How does a small protein grip a surface where positively charged arginines and lysines crowd around greasy side chains and the edge of a β-sheet? That is the problem posed by our target, the protein component of ribonuclease P from Verrucomicrobiota.

The target sequence: MSACADLDFPRARRLTRPAEFVRVKRDGRTEKGRLLTLGALVVADSLRFRAGFVTSKRVGGAVVRNRIRRQLREIVRRHQGELRDGVWLVVVARPAAARVGLGALEDEWLRLATRASILAARWPD

The starting minibinder, 65 residues forming three helices and a short strand: DEELRELIDEALGYNVDFFGENGEQMQKEFYQFLVESKENFDEMSEEEKAELFEVLSTIKDFANQ

Here is the predicted structure of the unmutated complex.
């Protein structure tokens, strides 16, 4: 038996990125659509972009979930430069996301990002 | 403790991924951490359980929105 195991910092460190979801939920905004839920927080003292993705088993099997994960990562990558500084995101795929293509996901992501007020001031809308 | 055990079981069914070049590794590490937590649940301290509960309940809230 080891007392050092009870003080082991590696377990706490493995929660560092998942704990960011807690901060987004507590301090940020949540926008919901038919395909996606978007949690968003603008961290005033940070220029660092953070994003996490959640896809449940209700969306589909592993192949479907991996496809959606890749699609959502690509959407975020495409639009990262259009975001305000210091944005932290949680992007959640809802079950309907499995039955649409990249374009529909991207359109909804943009709508939700607009409602969350995280896009840099560039829109004529 | 029963609520946390259920949260761990539910989370093992989620894909939780992280943007960035190390994201897939972090996803694997988080998944393995959940497996270890399930297997060694009774050995977790109350502090460890509380941290995990807060994280997993938040992820569940997002997933069920």
């Amino acid at each position: 038996m080891s007392a050092c195991a009870d003080l082991d910092f590696p377990r706490a460190r493995r929660l560092t990125r998942p704990a960011e979801f807690v901060r987004v939920k507590r301090d940020g905004r949540t926008e919901k659509g038919r395909l996606l839920t978007l949690g968003a927080l603008v961290v005033a003292d940070s220029l660092r972009f953070r994003a996490g993705f959640v896809t449940s088993k209700r969306v589909g099997g592993a192949v479907v979930r991996n496809r959606i994960r890749r699609q959502l990562r690509e959407i975020v990558r495409r639009h990262q430069g259009e975001l305000r500084d210091g944005v932290w995101l949680v992007v959640v795929a809802r079950p309907a996301a499995a039955r649409v293509g990249l374009g529909a996901l991207e359109d909804e992501w943009l709508r939700l990002a607009t409602r969350a007020s995280i896009l840099a001031a560039r829109w004529p809308d | 403790d029963e609520e946390l055990r259920e949260l761990i079981d539910e989370a093992l069914g989620y894909n939780v991924d992280f943007f960035g070049e190390n994201g897939e590794q972090m996803q694997k590490e988080f998944y393995q951490f959940l497996v270890e937590s399930k297997e060694n649940f009774d050995e977790m301290s109350e502090e460890e359980k509380a941290e995990l509960f807060e994280v997993l309940s938040t992820i569940k809230d997002f997933a069920n929105q």

All structures here are modeled, so every effect on binding is a prediction rather than a measurement. Each round mutates the current lead, the best binder so far.

Problem: How does predicted binding shift, if at all, with F30L, E48R and E54W? In the binder's second helix, Phe30 rests on target Leu15 and Pro18. In its third, Glu48 pairs with target Arg11, and Glu54 touches target Val22.

Solution: Predicted binding shifts downward, so the starting design stays. Leu30 keeps only target Pro18, while Arg48 and Trp54 merely graze the surface. Thinner packing and the lost salt bridge may both contribute.

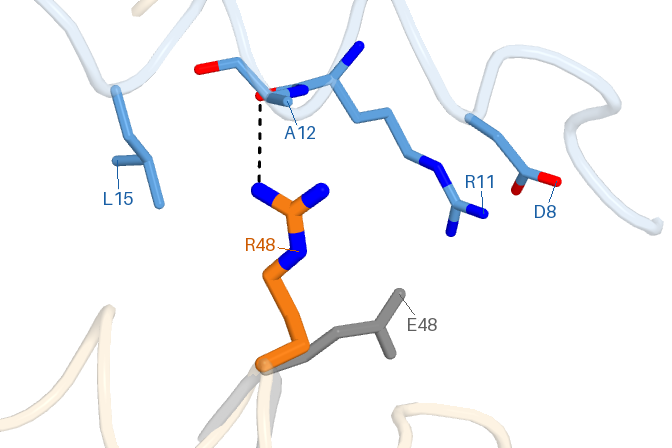
E48R near target Asp8, Arg11 and Leu15, with the old side chain gray, the new one orange and target residues blue. Each close-up shows one of several predicted models, with close polar atoms joined by dashes; the discussion ignores those that don't recur across predictions.

Problem: Is Y14M predicted to bind better or worse than the current lead? The binder's Tyr14 lies in a loop against target Ser56.

Solution: Neither; the prediction is about the same, and we leave it aside. Met14 still touches target Ser56, and binder Leu52 gains target Leu15. The aromatic ring seems dispensable.

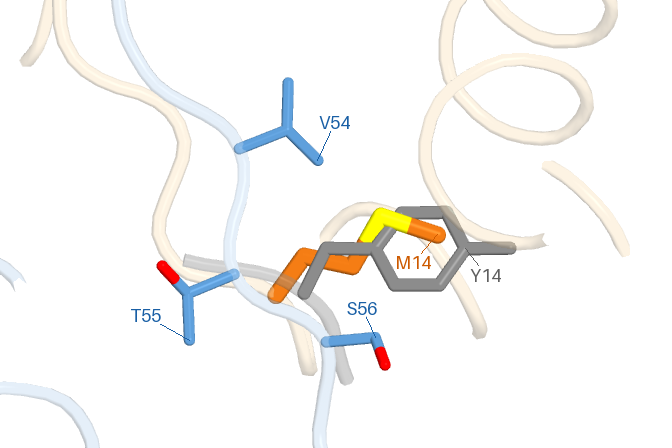
Y14M beside target Val54, Thr55 and Ser56.

Problem: What do D17K, I59F and D61Q do to modeled binding? Asp17, on the binder's strand, hydrogen-bonds backbone to backbone with target Phe53 and forms salt bridges with Arg69 and Arg73. In the third helix, Ile59 contacts target Phe21 and Val54, and Asp61 brushes target Lys25.

Solution: They severely impair predicted binding and are dropped. No reliable pose emerges. Lysine facing arginines plausibly causes repulsion, but its effect is not isolated.

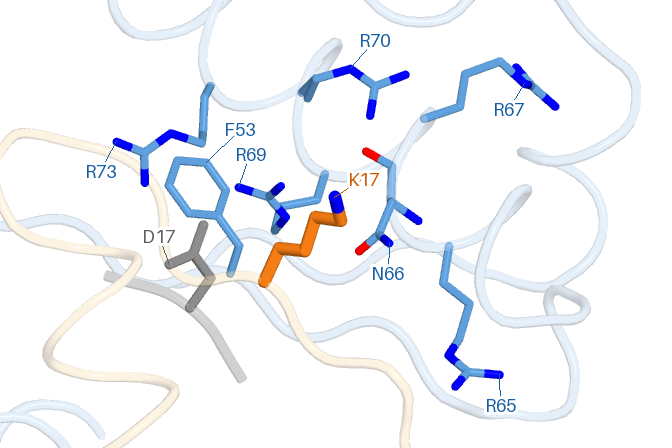
D17K laid onto the earlier design's pose, near target Phe53, Arg69 and Arg73.

Problem: Should we expect G20N, I59R and Q65E to keep, gain or lose binding? Loop residue Gly20 skims target Arg73, and Ile59 sits on target Phe21 and Val54. The binder's terminal Gln65 touches target Thr37 and hydrogen-bonds to Lys32 and Arg94.

Solution: They are expected to lose a great deal, so the lead stands. The complex cannot be modeled with confidence; putting arginine on a hydrophobic patch is one possible cause.

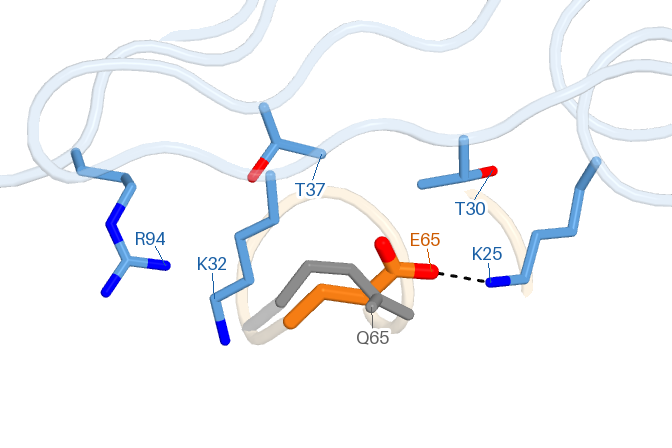
Q65E near target Lys32, Thr37 and Arg94.

Problem: Which way does computed binding move with D17F, F30V and E36D? Asp17 pairs with target Arg69 and Arg73, Phe30 covers target Leu15 and Pro18, and second-helix Glu36 pairs with target Arg14.

Solution: Sharply downward in the model, and none is kept. Phe17 retains the backbone bond but cannot form salt bridges, while the shorter Val30 and Asp36 hardly reach the target. These losses probably add up.

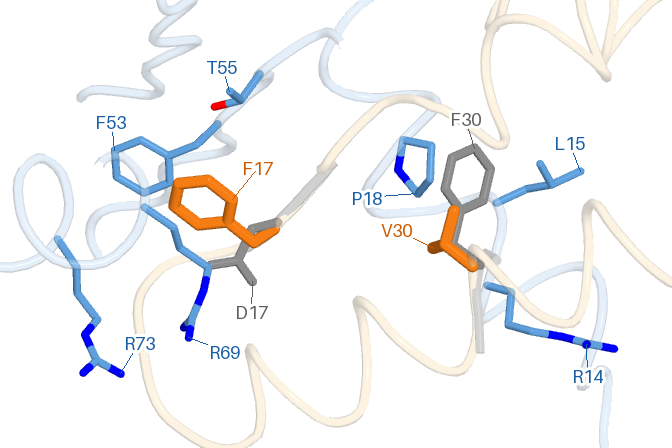
D17F and F30V with target Leu15, Pro18, Phe53, Arg69 and Arg73.

Problem: Is a variant with Y14H, F18W, F62E and Q65E expected to fare better or worse? Tyr14 touches target Ser56, and strand residue Phe18 meets target Arg17, Pro18 and Phe21. Third-helix Phe62 nestles among target Phe21, Lys25, Val90 and Val92, while Gln65 reaches target Lys32, Thr37 and Arg94.

Solution: Far worse, by prediction, and we discard it. Its placement is uncertain, though burying a charge where Phe62 sat could well be costly.

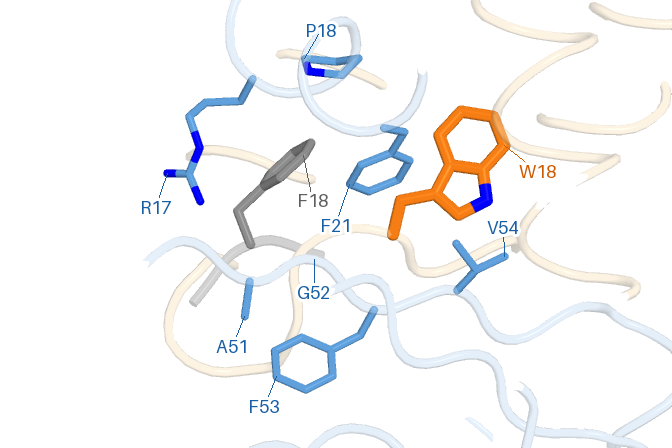
F18W laid onto the earlier design's pose, near target Arg17, Pro18 and Phe21.

Problem: What is the effect of N15T, Q27E and Q65D? Strand residue Asn15 hydrogen-bonds to target Asn66 and the Thr55 backbone. Second-helix Gln27 has no steady partner, and Gln65 bonds to target Lys32 and Arg94.

Solution: They weaken computed binding and are set aside. Thr15 keeps only the backbone bond, and Glu27 and Asp65 make glancing contacts. Extra negative charge apparently fails to replace specific hydrogen bonds.

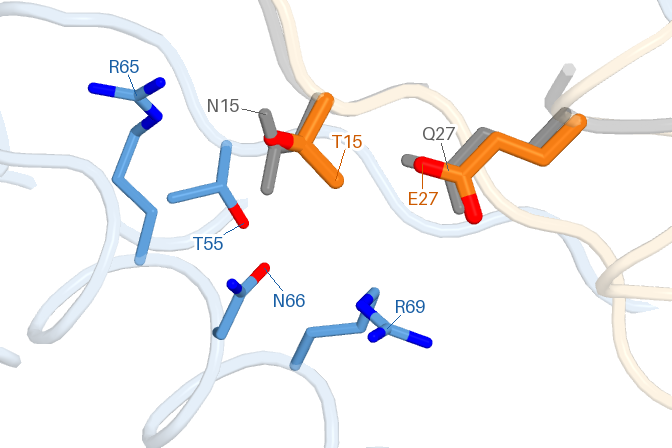
N15T and Q27E near target Thr55, Arg65, Asn66 and Arg69.

Problem: Do you expect V16F to keep, gain or lose binding? Val16 points from the binder's strand onto target Phe21.

Solution: A large loss is predicted, so valine stays. Phe16 adds target Val54, but binder Phe18 loses its backbone bond to target Arg73, and contacts with target Val76 and Thr37 disappear. The bulkier ring may lever the binder out of position.

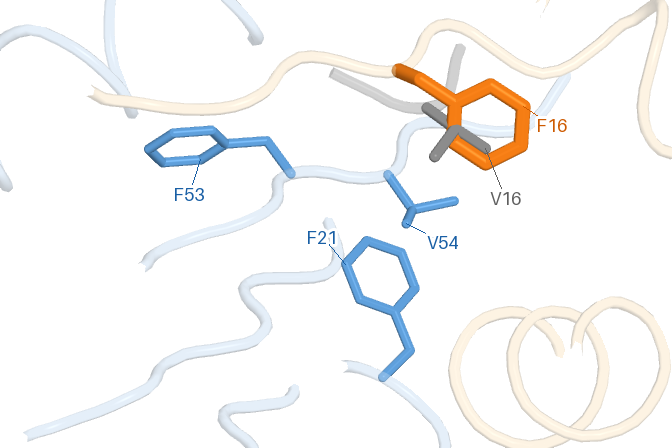
V16F among target Phe21, Phe53 and Val54.

Problem: How does predicted binding respond to D17Y, E29Q, F30V and F62N? Asp17 holds its salt bridges, second-helix Glu29 grazes target Arg14, and Phe30 and Phe62 cover the patches around target Pro18 and Phe21.

Solution: Modeled binding falls steeply, and the lead is unchanged. Without a trustworthy pose, we can only suspect the combined loss of charge pairing and aromatic packing.

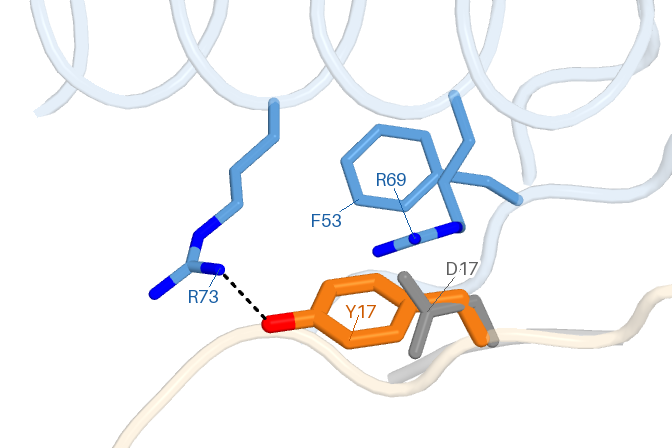
D17Y beside target Phe53, Arg69 and Arg73.

Problem: Is a variant with Y14M, E24D, F33L and E51A predicted to bind better or worse? Tyr14 touches target Ser56. In the second helix, Glu24 skims target Arg69, and Phe33 lies on target Arg11, Arg14 and Leu15, the last also touched by third-helix Glu51.

Solution: Better, the model predicts, and all four enter the current lead. Met14 and Leu33 keep the old partners, Asp24 has no steady contact, and Ala51 meets target Phe9. Binder Glu48 also reaches that ring, and Glu29 gains a salt bridge to target Arg13. Smaller side chains may let the helices settle, though no single mutation can claim the credit.

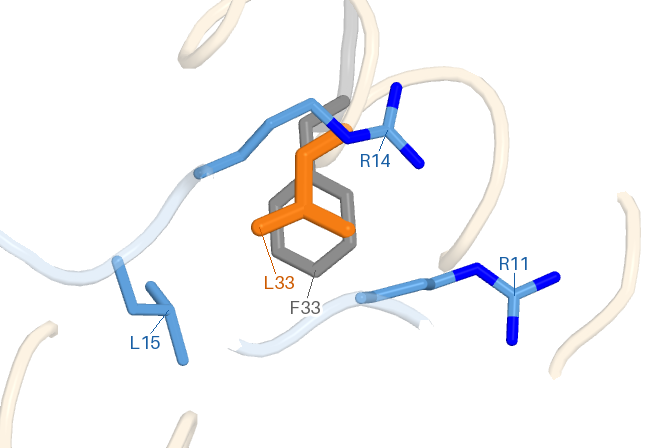
F33L against target Arg11, Arg14 and Leu15.

Problem: What does F19M do? Just past the binder's strand, Phe19 occupies a pocket of target Phe49, Ala51, Phe53, Val76 and Arg77, with backbone bonds to Arg17 and Ala51.

Solution: It leaves predicted binding about unchanged, and phenylalanine stays. Met19 keeps both backbone bonds and contacts target Phe49, Phe53, Arg73 and Val76. A long, flexible hydrophobic chain seems an adequate substitute.

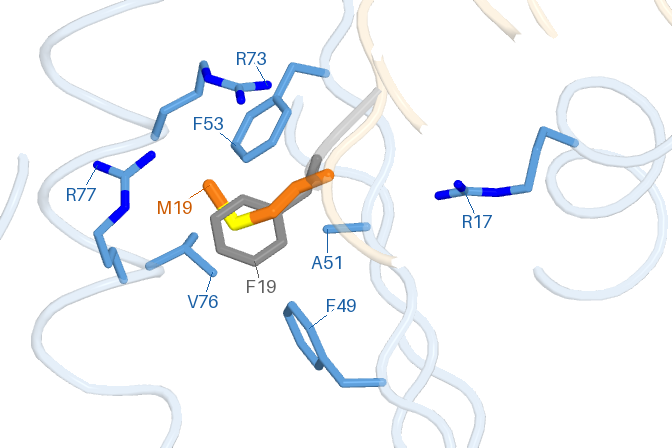
F19M among target Phe49, Phe53, Arg73 and Val76.

Problem: Are N15D, E21D and M26A predicted to keep, gain or lose binding? Asn15 now hydrogen-bonds to target Arg65 as well as the Thr55 backbone. Loop residue Glu21 has no stable contact, and second-helix Met26 leans on target Arg17.

Solution: A gain is expected, and all three are carried forward. Asp15 keeps the backbone bond and forms a salt bridge with target Arg65, Asp21 remains free, and Ala26 still touches target Arg17. The new charge pair is the likeliest reason, although it is not tested alone.

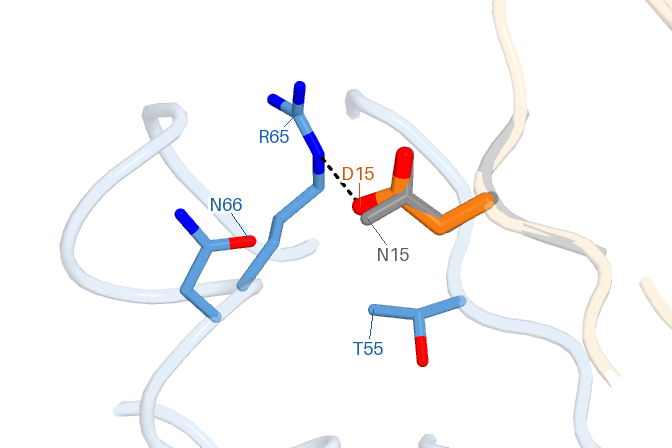
N15D near target Thr55, Arg65 and Asn66.

Problem: Where does computed binding go with D15P, E29L, E54S and A63E? Asp15 bonds to target Thr55 and Arg65, Glu29 touches target Arg14, Glu54 touches target Val22, and third-helix Ala63 brushes target Val54 and Val92.

Solution: Far downward in the prediction, so we keep none. No dependable pose is found. Proline lacks both the charge and the backbone NH, so it may disrupt strand pairing.

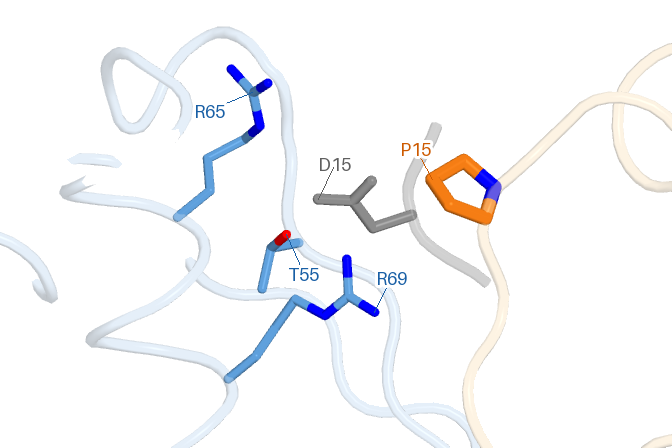
D15P near target Thr55, Arg65 and Arg69.

Problem: Is D9E expected to fare better or worse than the current lead? Asp9, in the binder's first helix, makes no lasting target contact.

Solution: It is predicted to bind better and becomes the current lead. Glu9 has no steady partner either, while packing against target Arg69 passes from binder Asp17 to Asp15. The contacts do not explain this gain.

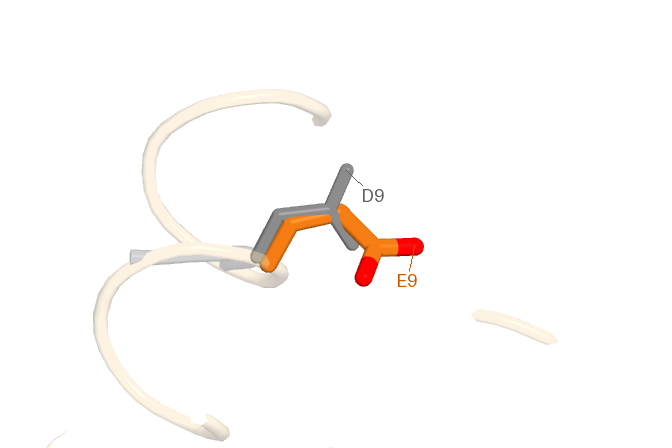
D9E, with no target residue close enough to draw.

Problem: How does D17I affect predicted binding? Asp17 still pairs with the backbone of target Phe53 and the charges of Arg69 and Arg73.

Solution: It impairs modeled binding, so aspartate stays. Ile17 preserves the backbone bond and touches target Arg69, but the salt bridges vanish, and binder Asp15 and Phe18 lose contacts too. This lone mutation suggests that the carboxylate itself matters.

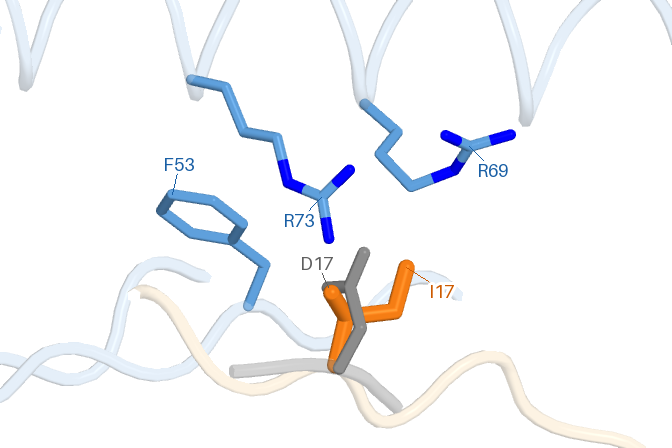
D17I beside target Phe53, Arg69 and Arg73.

Problem: Are G13S, V16L and E47Q expected to keep, gain or lose binding? First-helix Gly13 grazes target Lys57, Val16 rests on target Phe21, and third-helix Glu47 has no regular partner.

Solution: A heavy loss is computed, and the lead holds. Ser13 contacts target Lys57, and Gln47 skims target Asp8. Leu16 trades target Phe21 for Val54, which binder Ile59 no longer touches. As with V16F, extra bulk may be responsible.

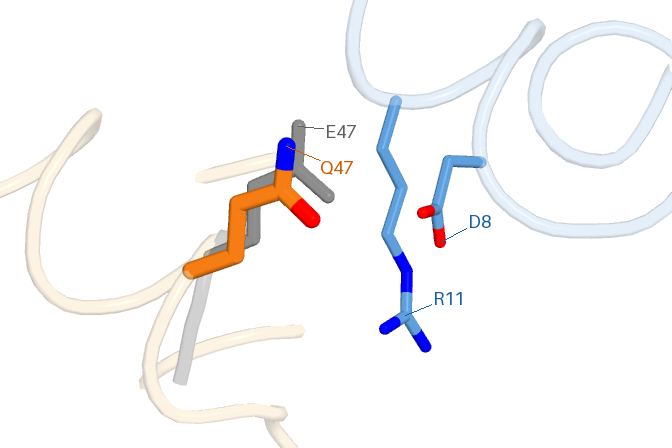
E47Q near target Asp8 and Arg11.

Problem: What shift, if any, follows F19L, E48Y, V55S and N64D? Phe19 fills its pocket. Along the third helix, Glu48 now only brushes target Arg11, Val55 covers target Leu15, Pro18 and Val22, and Asn64 grazes target Arg58.

Solution: Predicted binding drops greatly, and all are discarded. Tyr48 gains packing and a hydrogen bond at target Arg11, and Asp64 pairs with target Arg58. However, Leu19 loses target Arg77, Ser55 keeps only target Pro18, and binder Phe18, Glu29 and Phe30 shed contacts. Gains at the rim seem unable to repay central losses.

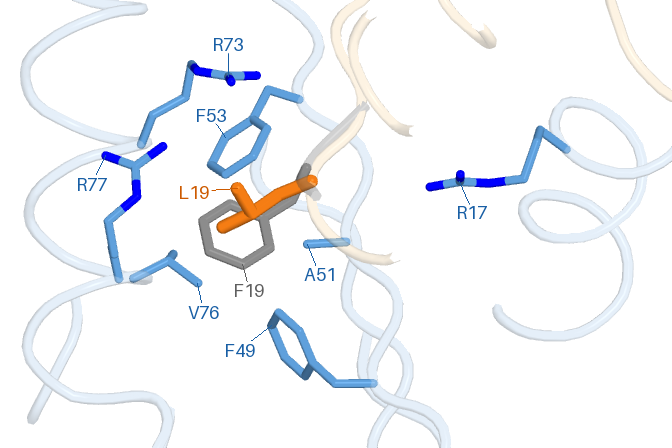
F19L among target Phe49, Ala51, Phe53, Val76 and Arg77.

Problem: Is F19L alone predicted to bind better or worse? Recall that Phe19 contacts target Phe49, Ala51, Phe53, Val76 and Arg77.

Solution: Worse, according to the model, so it is not adopted. Leu19 keeps its backbone bonds but packs against only target Phe53 and Val76, and binder Asp15 loses its salt bridge to target Arg69. Since methionine is tolerated, reach probably matters more than aromaticity.

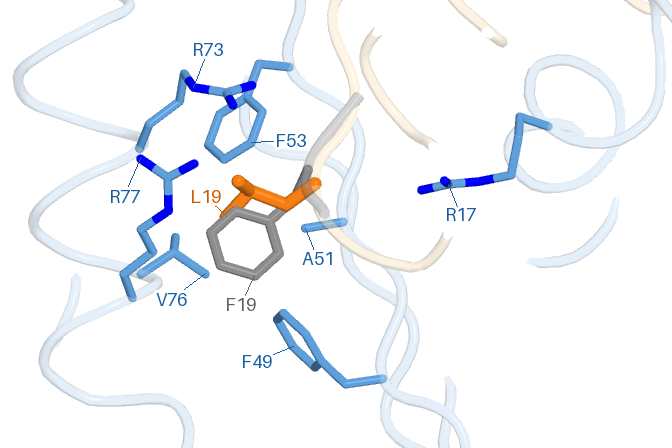
F19L with target Phe49, Phe53 and Val76.

Problem: What do F19E, Q32K, V55L and F62M do? Phe19 sits in its pocket, second-helix Gln32 skims target Arg14, Val55 covers target Leu15, Pro18 and Val22, and Phe62 lies among target Phe21, Val90 and Val92.

Solution: They greatly impair predicted binding and are dropped. No convincing pose remains to inspect, but a carboxylate in the largely hydrophobic pocket is a reasonable suspect.

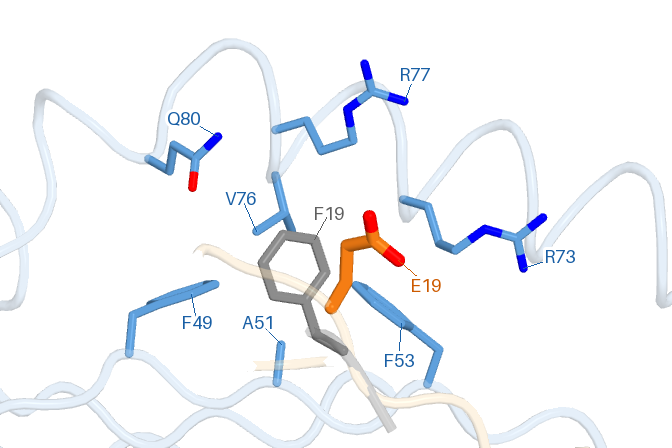
F19E near target Phe49, Phe53, Val76 and Arg77.

The best design is therefore the lead from round 14, carrying D9E, Y14M, N15D, E21D, E24D, M26A, F33L and E51A. It is predicted to bind far better than the start, with a confidently modeled interface.

Its sequence: DEELRELIEEALGMDVDFFGDNGDQAQKEFYQLLVESKENFDEMSEEEKAALFEVLSTIKDFANQ

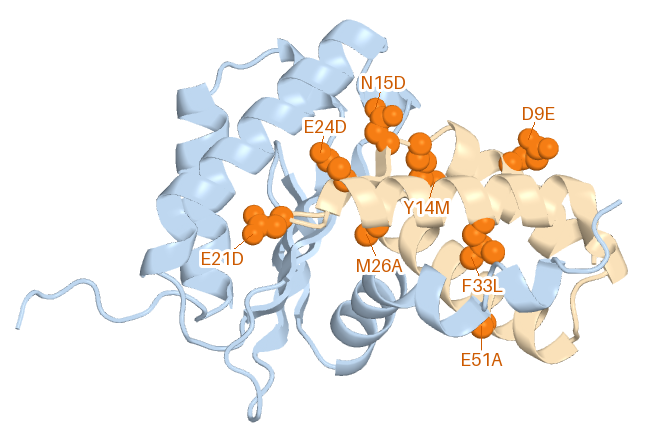
The final complex, with the target pale blue, the binder pale orange and side chains that differ from the start as orange spheres.

What, then, does this target want? The predictions favor a binder strand that pairs with the backbone of target Phe53 and Thr55 and presents aspartates at positions 15 and 17 to target Arg65, Arg69 and Arg73. Between them they favor a compact valine, and at binder position 19 a hydrophobic side chain with reach, phenylalanine or methionine.

Binder Phe18, Phe30, Val55, Ile59 and Phe62 cover the nonpolar surface around target Leu15, Pro18, Phe21 and Val92, while binder Glu29 and Glu36 meet target Arg13 and Arg14, although none of these is mutated alone. Smaller residues are accommodated at binder positions 26, 33 and 51.

The predictions argue against enlarging binder Val16, removing the acid at 17 or placing leucine at 19. More tentatively, they disfavor proline in the strand and polar or charged replacements for the hydrophobic anchors. Even on this positive surface, added acid is no general remedy: it looks most useful where it meets an arginine and leaves the packing intact.